The target is endoribonuclease YbeY.

Target sequence: MMRVLIRSESHYKFDKKLITRAVSQKLLKHIKRSAEVSLSIVGNRKMQALNKTYRDRDYPTDVLSFPLSESADPKIAFVDLPDNVLRLGDIVISYPLAIQLAKDKNLLVDDAIIQLALHGLDHLLGIHHPE

Starting binder: MERRFRYRGAEIILREIPDGYELKLRIEADEDFSYAKNREEARRIAREVLRELLPGEVEIAEKRFAKADDGLYLFLLLKRRNQ

Backbone model:
């Protein structure tokens, strides 16, 4: 029902199953149909490039969310979805900044990544965090 | 060449590139911020900017939204319509 596609460079260490479970649980609370979200765990070089391209800021950030136009508008009549899955978009997380967050907040790295992933998912679900 | 300006409460960067233009648009978040409402506003503002500054000159090759705590961002890759 819920699909969480996780991509990362092979040298980054984290519990993929734990992250998948946390993200899937939040999806189930908000969406009543089959849904998919992509999660990319990247270095600061890639994050900086994305941040420059899409936000015009030439430095990395901890999380960015890229909604698909159809996933953010539930009234989309886009009929090219043969598997009937709601695709929300992409969440990109900086692994080095997740490490820094874990260090700053005395968290396990997996928990820091989960916090960033759930924050990015809130963005895709249309939930705004003022701070 | 790059132009930076504000229009209807959005911050806009219009940059000429070899094959056309990049348009970057930001609507800054506030306490009553709504991504859904501001997505529609961003589309309207972008359409108005293109109509005013590049009438009939371009077509949208790519459109991408990005969401962050500080606001909603719209990126447009624009190709010249001459061929």
């Amino acid at each position: 029902m819920m699909r969480v596609l996780i991509r990362s460079e092979s040298h980054y260490k984290f519990d993929k199953k734990l992250i998948t479970r946390a993200v899937s649980q939040k999806l189930l609370k908000h969406i009543k149909r089959s849904a998919e979200v992509s999660l990319s765990i990247v270095g600061n070089r890639k994050m900086q490039a994305l941040n420059k391209t899409y936000r015009d800021r030439d430095y990395p950030t901890d999380v960015l969310s890229f909604p698909l136009s159809e996933s953010a508008d539930p009234k989309i009549a886009f009929v090219d979805l043969p598997d009937n899955v709601l695709r929300l978009g992409d969440i990109v997380i900086s692994y080095p900044l997740a490490i820094q967050l874990a260090k700053d907040k005395n968290l396990l790295v997996d928990d820091a990544i989960i916090q960033l992933a759930l924050h990015g998912l809130d963005h895709l679900l249309g939930i705004h965090h003022p701070e | 060449m790059e132009r930076r300006f504000r229009y209807r409460g959005a911050e806009i960067i219009l940059r000429e590139i070899p094959d056309g233009y990049e348009l970057k648009l930001r609507i800054e978040a506030d306490e009553d911020f709504s991504y859904a409402k501001n997505r529609e506003e961003a589309r309207r503002i972008a359409r108005e900017v293109l109509r005013e500054l590049l009438p009939g000159e371009v077509e949208i090759a790519e459109k991408r939204f990005a969401k962050a705590d500080d606001g909603l961002y719209l990126f447009l890759l624009l190709k010249r319509r001459n061929q």

All structures and binding changes here are computed by a model, not measured.

## Trial 1: F33, K67 and Y73

With F33→T, K67→L and Y73→L, predicted binding regresses from the starting binder, which remains the working design. Binder F33 lay against target H128, K67 bonded to the backbone of target S65 and H123, and Y73 hydrogen-bonded to target R55 and R57. The variant cannot be placed reliably, and the loss cannot be assigned to one edit.

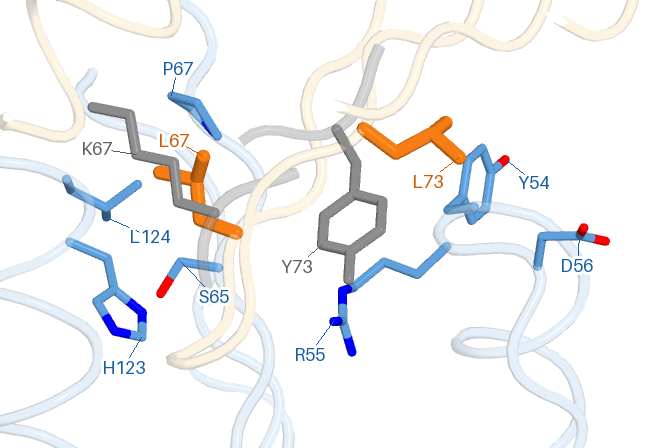
Binder K67→L and Y73→L near target R55, S65 and H123, with old side chains gray, new ones orange and target residues blue. Here and below, any dashes link polar atoms that lie close in one sampled model; the description keeps to bonds found in a majority of the models.

## Trial 2: F65

If you make F65→D, predicted binding stays put, and the edit is not kept. Aspartate on binder strand 4 rests against target P67 as phenylalanine did, suggesting that this contact needs no ring. Elsewhere, binder R15 loses its salt bridge to target D56.

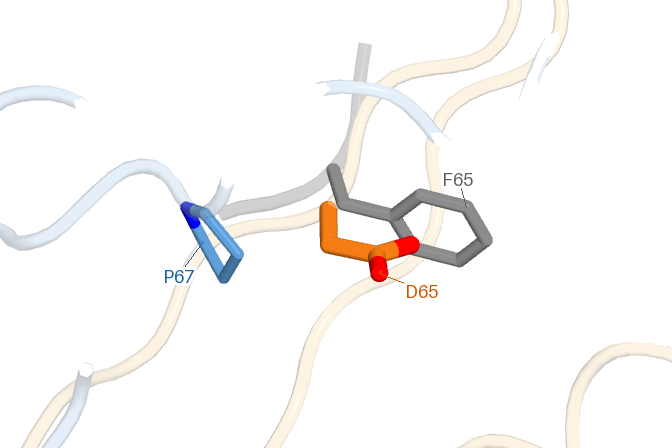
Binder F65→D beside target P67.

## Trial 3: Y73

Predicted affinity after Y73→E is reduced, so tyrosine stays. From binder strand 5, it leaned on target R55 and hydrogen-bonded to R55 and R57. Glutamate might seem a natural partner for arginines, but no dependable complex emerges. Opposite charge alone apparently does not suffice here.

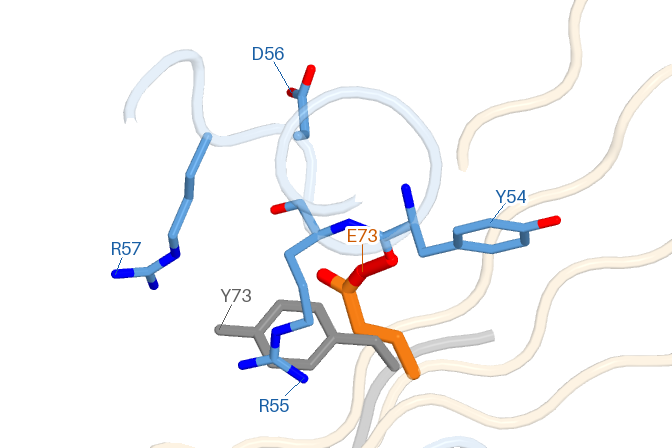
Binder Y73→E near target Y54, R55, D56 and R57.

## Trial 4: R15, F33 and Y73

Set against the working design, the R15→I, F33→L and Y73→S variant is indistinguishable in predicted binding and is not kept. Binder position 15 gives up its salt bridge to target D56, and position 33 its contact with target H128. Binder S73 still meets target R55 without tyrosine's hydrogen bonds, so a small neutral residue seems tolerable in this combination.

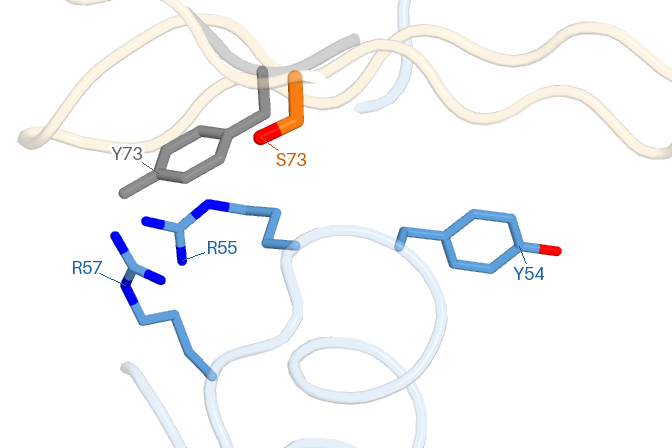
Binder Y73→S near target Y54, R55 and R57.

## Trial 5: A29

A29→Q brings a large predicted improvement and enters the working design. Alanine in this binder loop only grazed target H128, whereas the longer, polar glutamine hydrogen-bonds to it. Binder E62 also gains a hydrogen bond to target Y54, and binder F75 reaches target T53, while binder F33 leaves H128. The gain may reflect both the new bond and this wider adjustment.

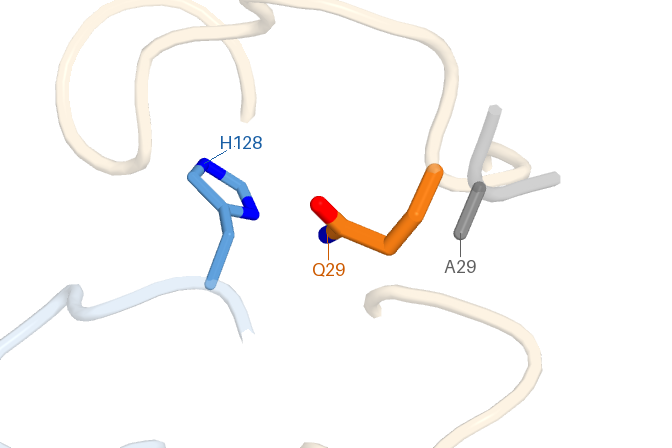
Binder A29→Q beside target H128.

## Trial 6: E40, A68 and D70

If you make E40→Y, A68→D and D70→E, predicted binding falls sharply, and the edits are dropped. Binder A68 sat against target R55, and D70 formed salt bridges with target R55 and R57; binder E40 had no lasting contact. The variant's placement is uncertain. Larger acidic side chains may fit poorly beside the arginines, but no edit is tested alone.

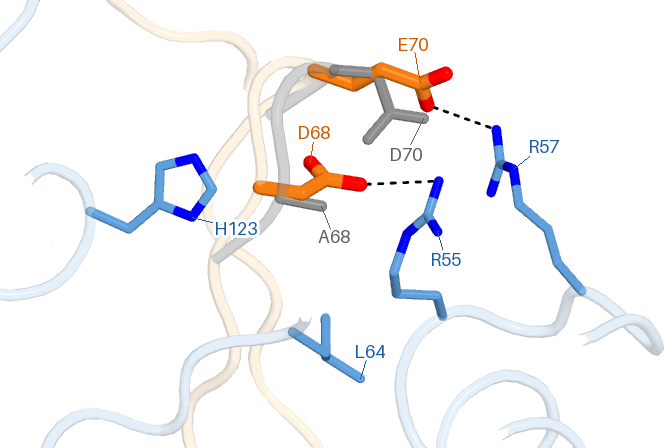
Binder A68→D and D70→E near target R55, R57, L64 and H123.

## Trial 7: K63

Predicted affinity after K63→M is unchanged, and lysine stays. On binder strand 4, it only brushed target E70, and methionine similarly skims target S69, S71 and A72. The position seems too peripheral for its charge to matter much.

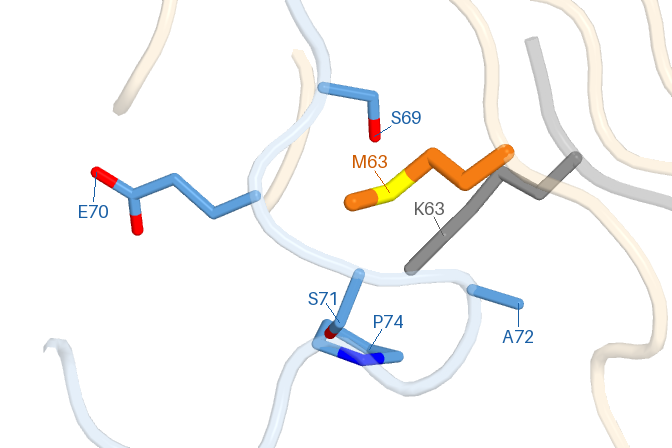
Binder K63→M near target S69, E70, S71 and A72.

## Trial 8: A68

The A68→S variant matches the working design in predicted binding and is not adopted. Serine keeps alanine's contact with target R55 and adds a hydrogen bond, but binder Y73 loses its own bond to that arginine. The exchange may cancel out.

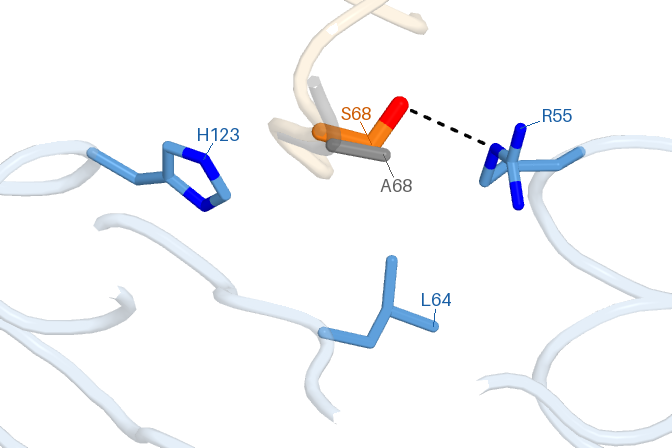
Binder A68→S near target R55, L64 and H123.

## Trial 9: Y35, R64 and K67

Y35→H, R64→M and K67→T give no predicted change from the working design and are not kept. Binder H35 stays against target G126, trading target P74 for a hydrogen bond to the L124 backbone. Binder M64 still contacts target Y54 and F66 but loses arginine's bonds to Y54 and D90. Binder T67 preserves the backbone pairing with target S65 and adds contact with P67. Hydrogen bonds from binder Q29, E62 and Y73 also disappear, with no evident net cost.

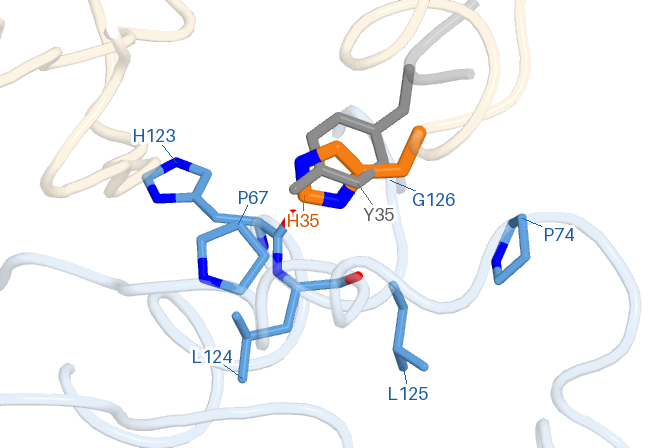
Binder Y35→H near target P74, L124 and G126.

## Trial 10: A66

If you make A66→S, predicted binding drops steeply, so alanine stays. Either residue on binder strand 4 lies against target F66. Binder Q29 and Y73 lose hydrogen bonds to target H128 and R55, respectively, but trial 9 tolerates those losses. A likelier cause is the cost of burying a hydroxyl against a nonpolar ring.

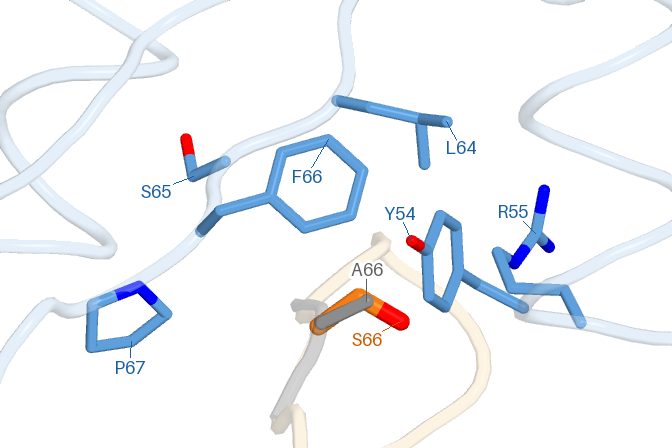
Binder A66→S near target Y54, L64 and F66.

## Trial 11: F75

Predicted affinity after F75→V is greatly reduced, and phenylalanine is retained. Its ring extended from binder strand 5 onto target T53 and Y54. With valine, the model finds no convincing arrangement, plausibly because the short, branched side chain cannot span that gap.

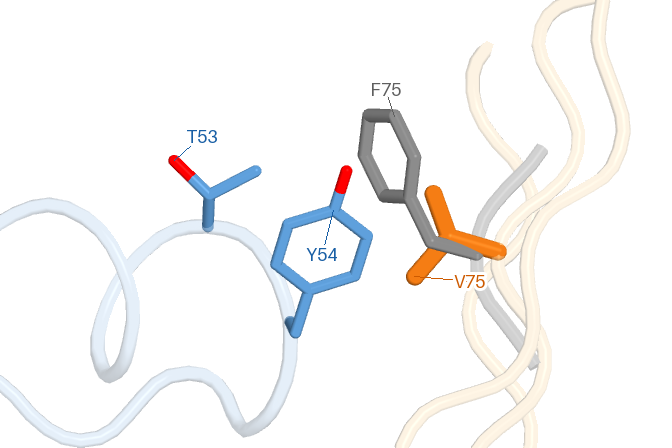
Binder F75→V beside target T53 and Y54.

## Trial 12: N38, R39 and K67

Set against the working design, the N38→S, R39→A and K67→I variant is far superior in predicted binding, and all three edits carry forward. On binder helix 1, position 38 has no persistent contact either way, and A39 loses arginine's glancing contact with the target loop around E70. Binder I67 keeps the backbone pairing with target S65 and the contact with H123, drops a hydrogen bond to H123, and gains contact with target P67. Isoleucine suits both a strand and these ring surfaces, but its contribution is not isolated, and threonine makes similar contacts in trial 9 without a net gain.

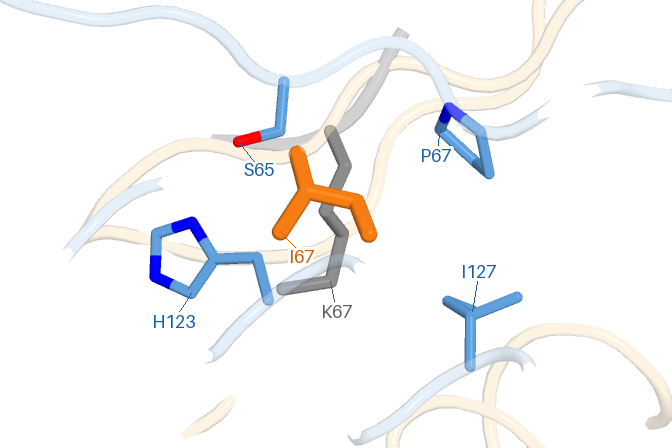
Binder K67→I near target S65, P67, H123 and I127.

## Trial 13: K63, A66 and I67

K63→G, A66→M and I67→E produce a large predicted regression and are discarded. Binder G63 remains marginal, M66 reaches beyond target F66 to Y54, R55 and L64, and binder E67 keeps isoleucine's partners. Lost contacts therefore do not explain the result. Glycine may loosen the strand, methionine may crowd the interface, or glutamate may bury a charge.

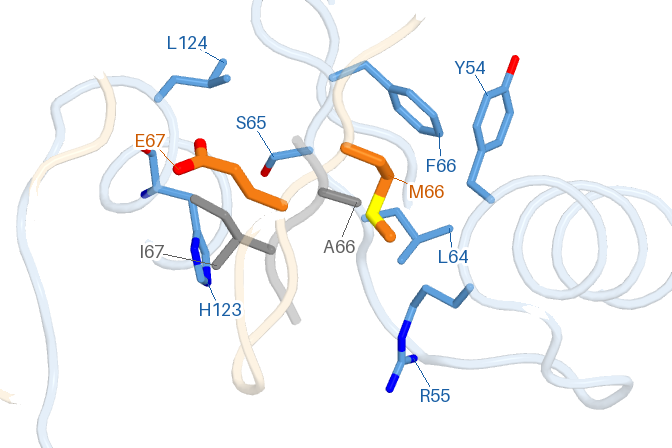
Binder I67→E and A66→M near target Y54, R55, S65, F66 and H123.

## Trial 14: K63

If you make K63→M in the updated working design, predicted binding holds level, and lysine again stays. Faint contacts with target S69, E70 and A72 narrow to A72, while binder A36 meets target P130. Position 63 again looks peripheral.

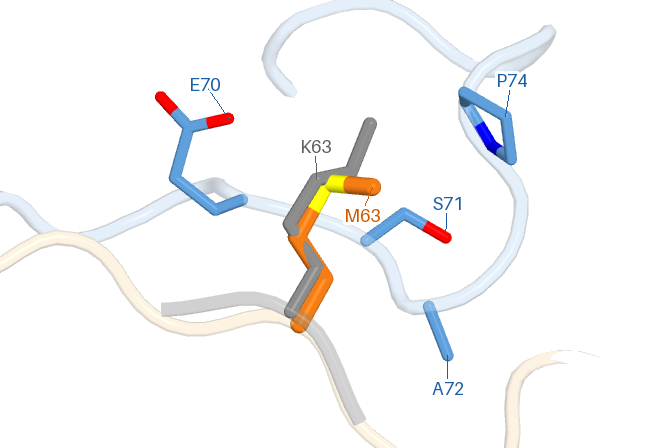
Binder K63→M near target E70, S71, A72 and P74.

## Trial 15: Y35, F65 and A68

Predicted affinity after Y35→L, F65→L and A68→G is unchanged, and the working design stands. Binder position 35 moves from target H123, G126 and I127 to P67, E70 and L124. Binder L65 still meets target P67, while G68 only skims target R55. These positions appear accommodating, at least together.

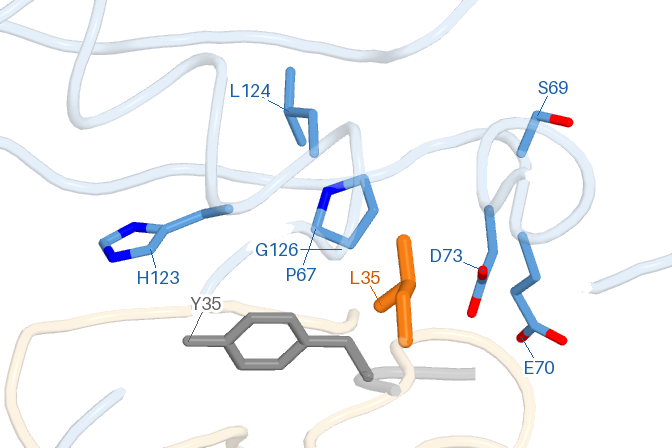
Binder Y35→L near target P67, E70, H123 and L124, with the old binder laid onto the new pose.

## Trial 16: K24, D70 and L72

Compared with the working design, the K24→T, D70→A and L72→M variant is far inferior in predicted binding and is dropped. Binder K24 bonded to the backbone of target K52 and T53 and formed a salt bridge with D56. Binder D70 paired with target R55, while binder L72 had no regular partner. No reliable complex emerges, possibly because the shorter, neutral residues at 24 and 70 cannot replace those charge pairs.

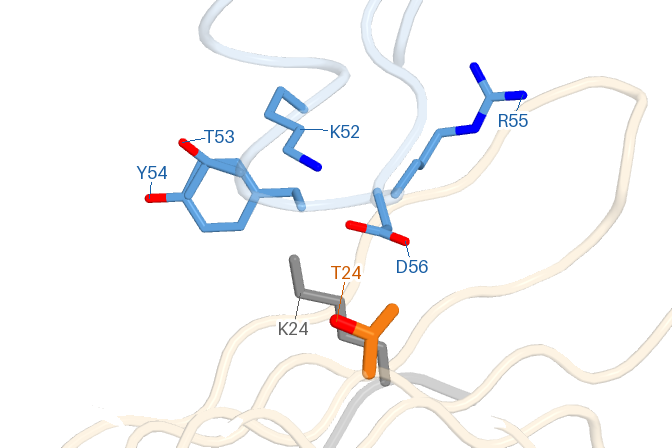
Binder K24→T near target K52, T53 and D56.

## Trial 17: K24, Y35 and Y73

K24→E, Y35→F and Y73→R cause a large predicted regression and are not kept. The variant has no trustworthy placement. Judging from the old contacts, binder E24 would face target D56 and binder R73 would face target R55, so repulsion is plausible. Binder F35 retains the ring that lay against target H123, G126 and I127, but the edits' effects cannot be separated.

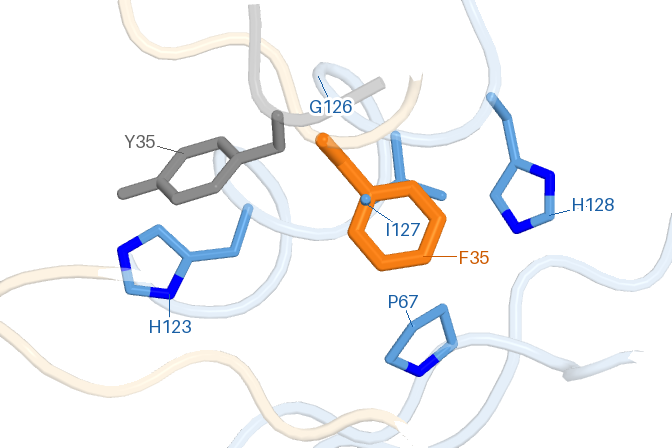
Binder Y35→F near target H123, G126 and I127, with the variant laid onto the earlier design's pose.

## What the predictions favor

The best design comes from trial 12 and carries A29→Q, N38→S, R39→A and K67→I. Its interface is confidently modelled, and its predicted binding is far better than the starting binder's.

Final binder: MERRFRYRGAEIILREIPDGYELKLRIEQDEDFSYAKSAEEARRIAREVLRELLPGEVEIAEKRFAIADDGLYLFLLLKRRNQ

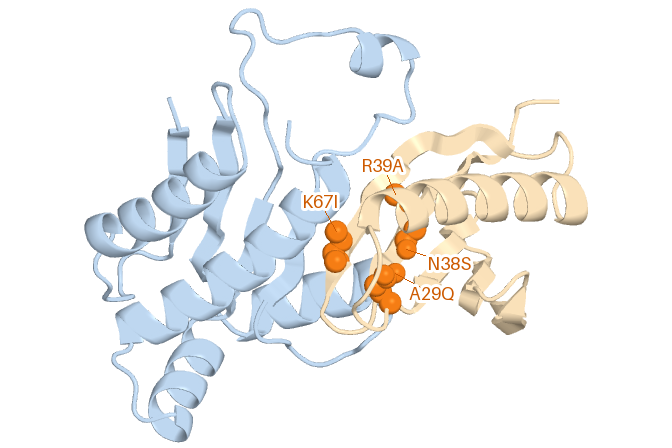
The final complex, with the target pale blue, the binder pale orange and side chains that differ from the start as orange spheres.

The predictions favor a binder strand paired with target S65, with a small nonpolar alanine at binder 66 against target F66, and a large ring at binder 75 against target Y54. Isoleucine at binder 67, against target P67 and H123, is favored together with binder S38 and A39. Glutamine at binder 29 gives a large predicted gain alone, although its bond to target H128 is absent from the final interface.

Around this core, the predictions favor keeping binder K24 opposite target D56 and binder D70 opposite target R55, though that evidence comes from combined edits. Neutral residues at binder 68 and 73 appear to suit target R55, with 68 kept small. Binder positions 35, 63 and 65 allow some variety. Avoid serine at 66, valine at 75 and glutamate at 73, each of which lowers predicted binding alone, and be wary of bulk at 66, acids at 24, 67 or 68, and arginine at 73.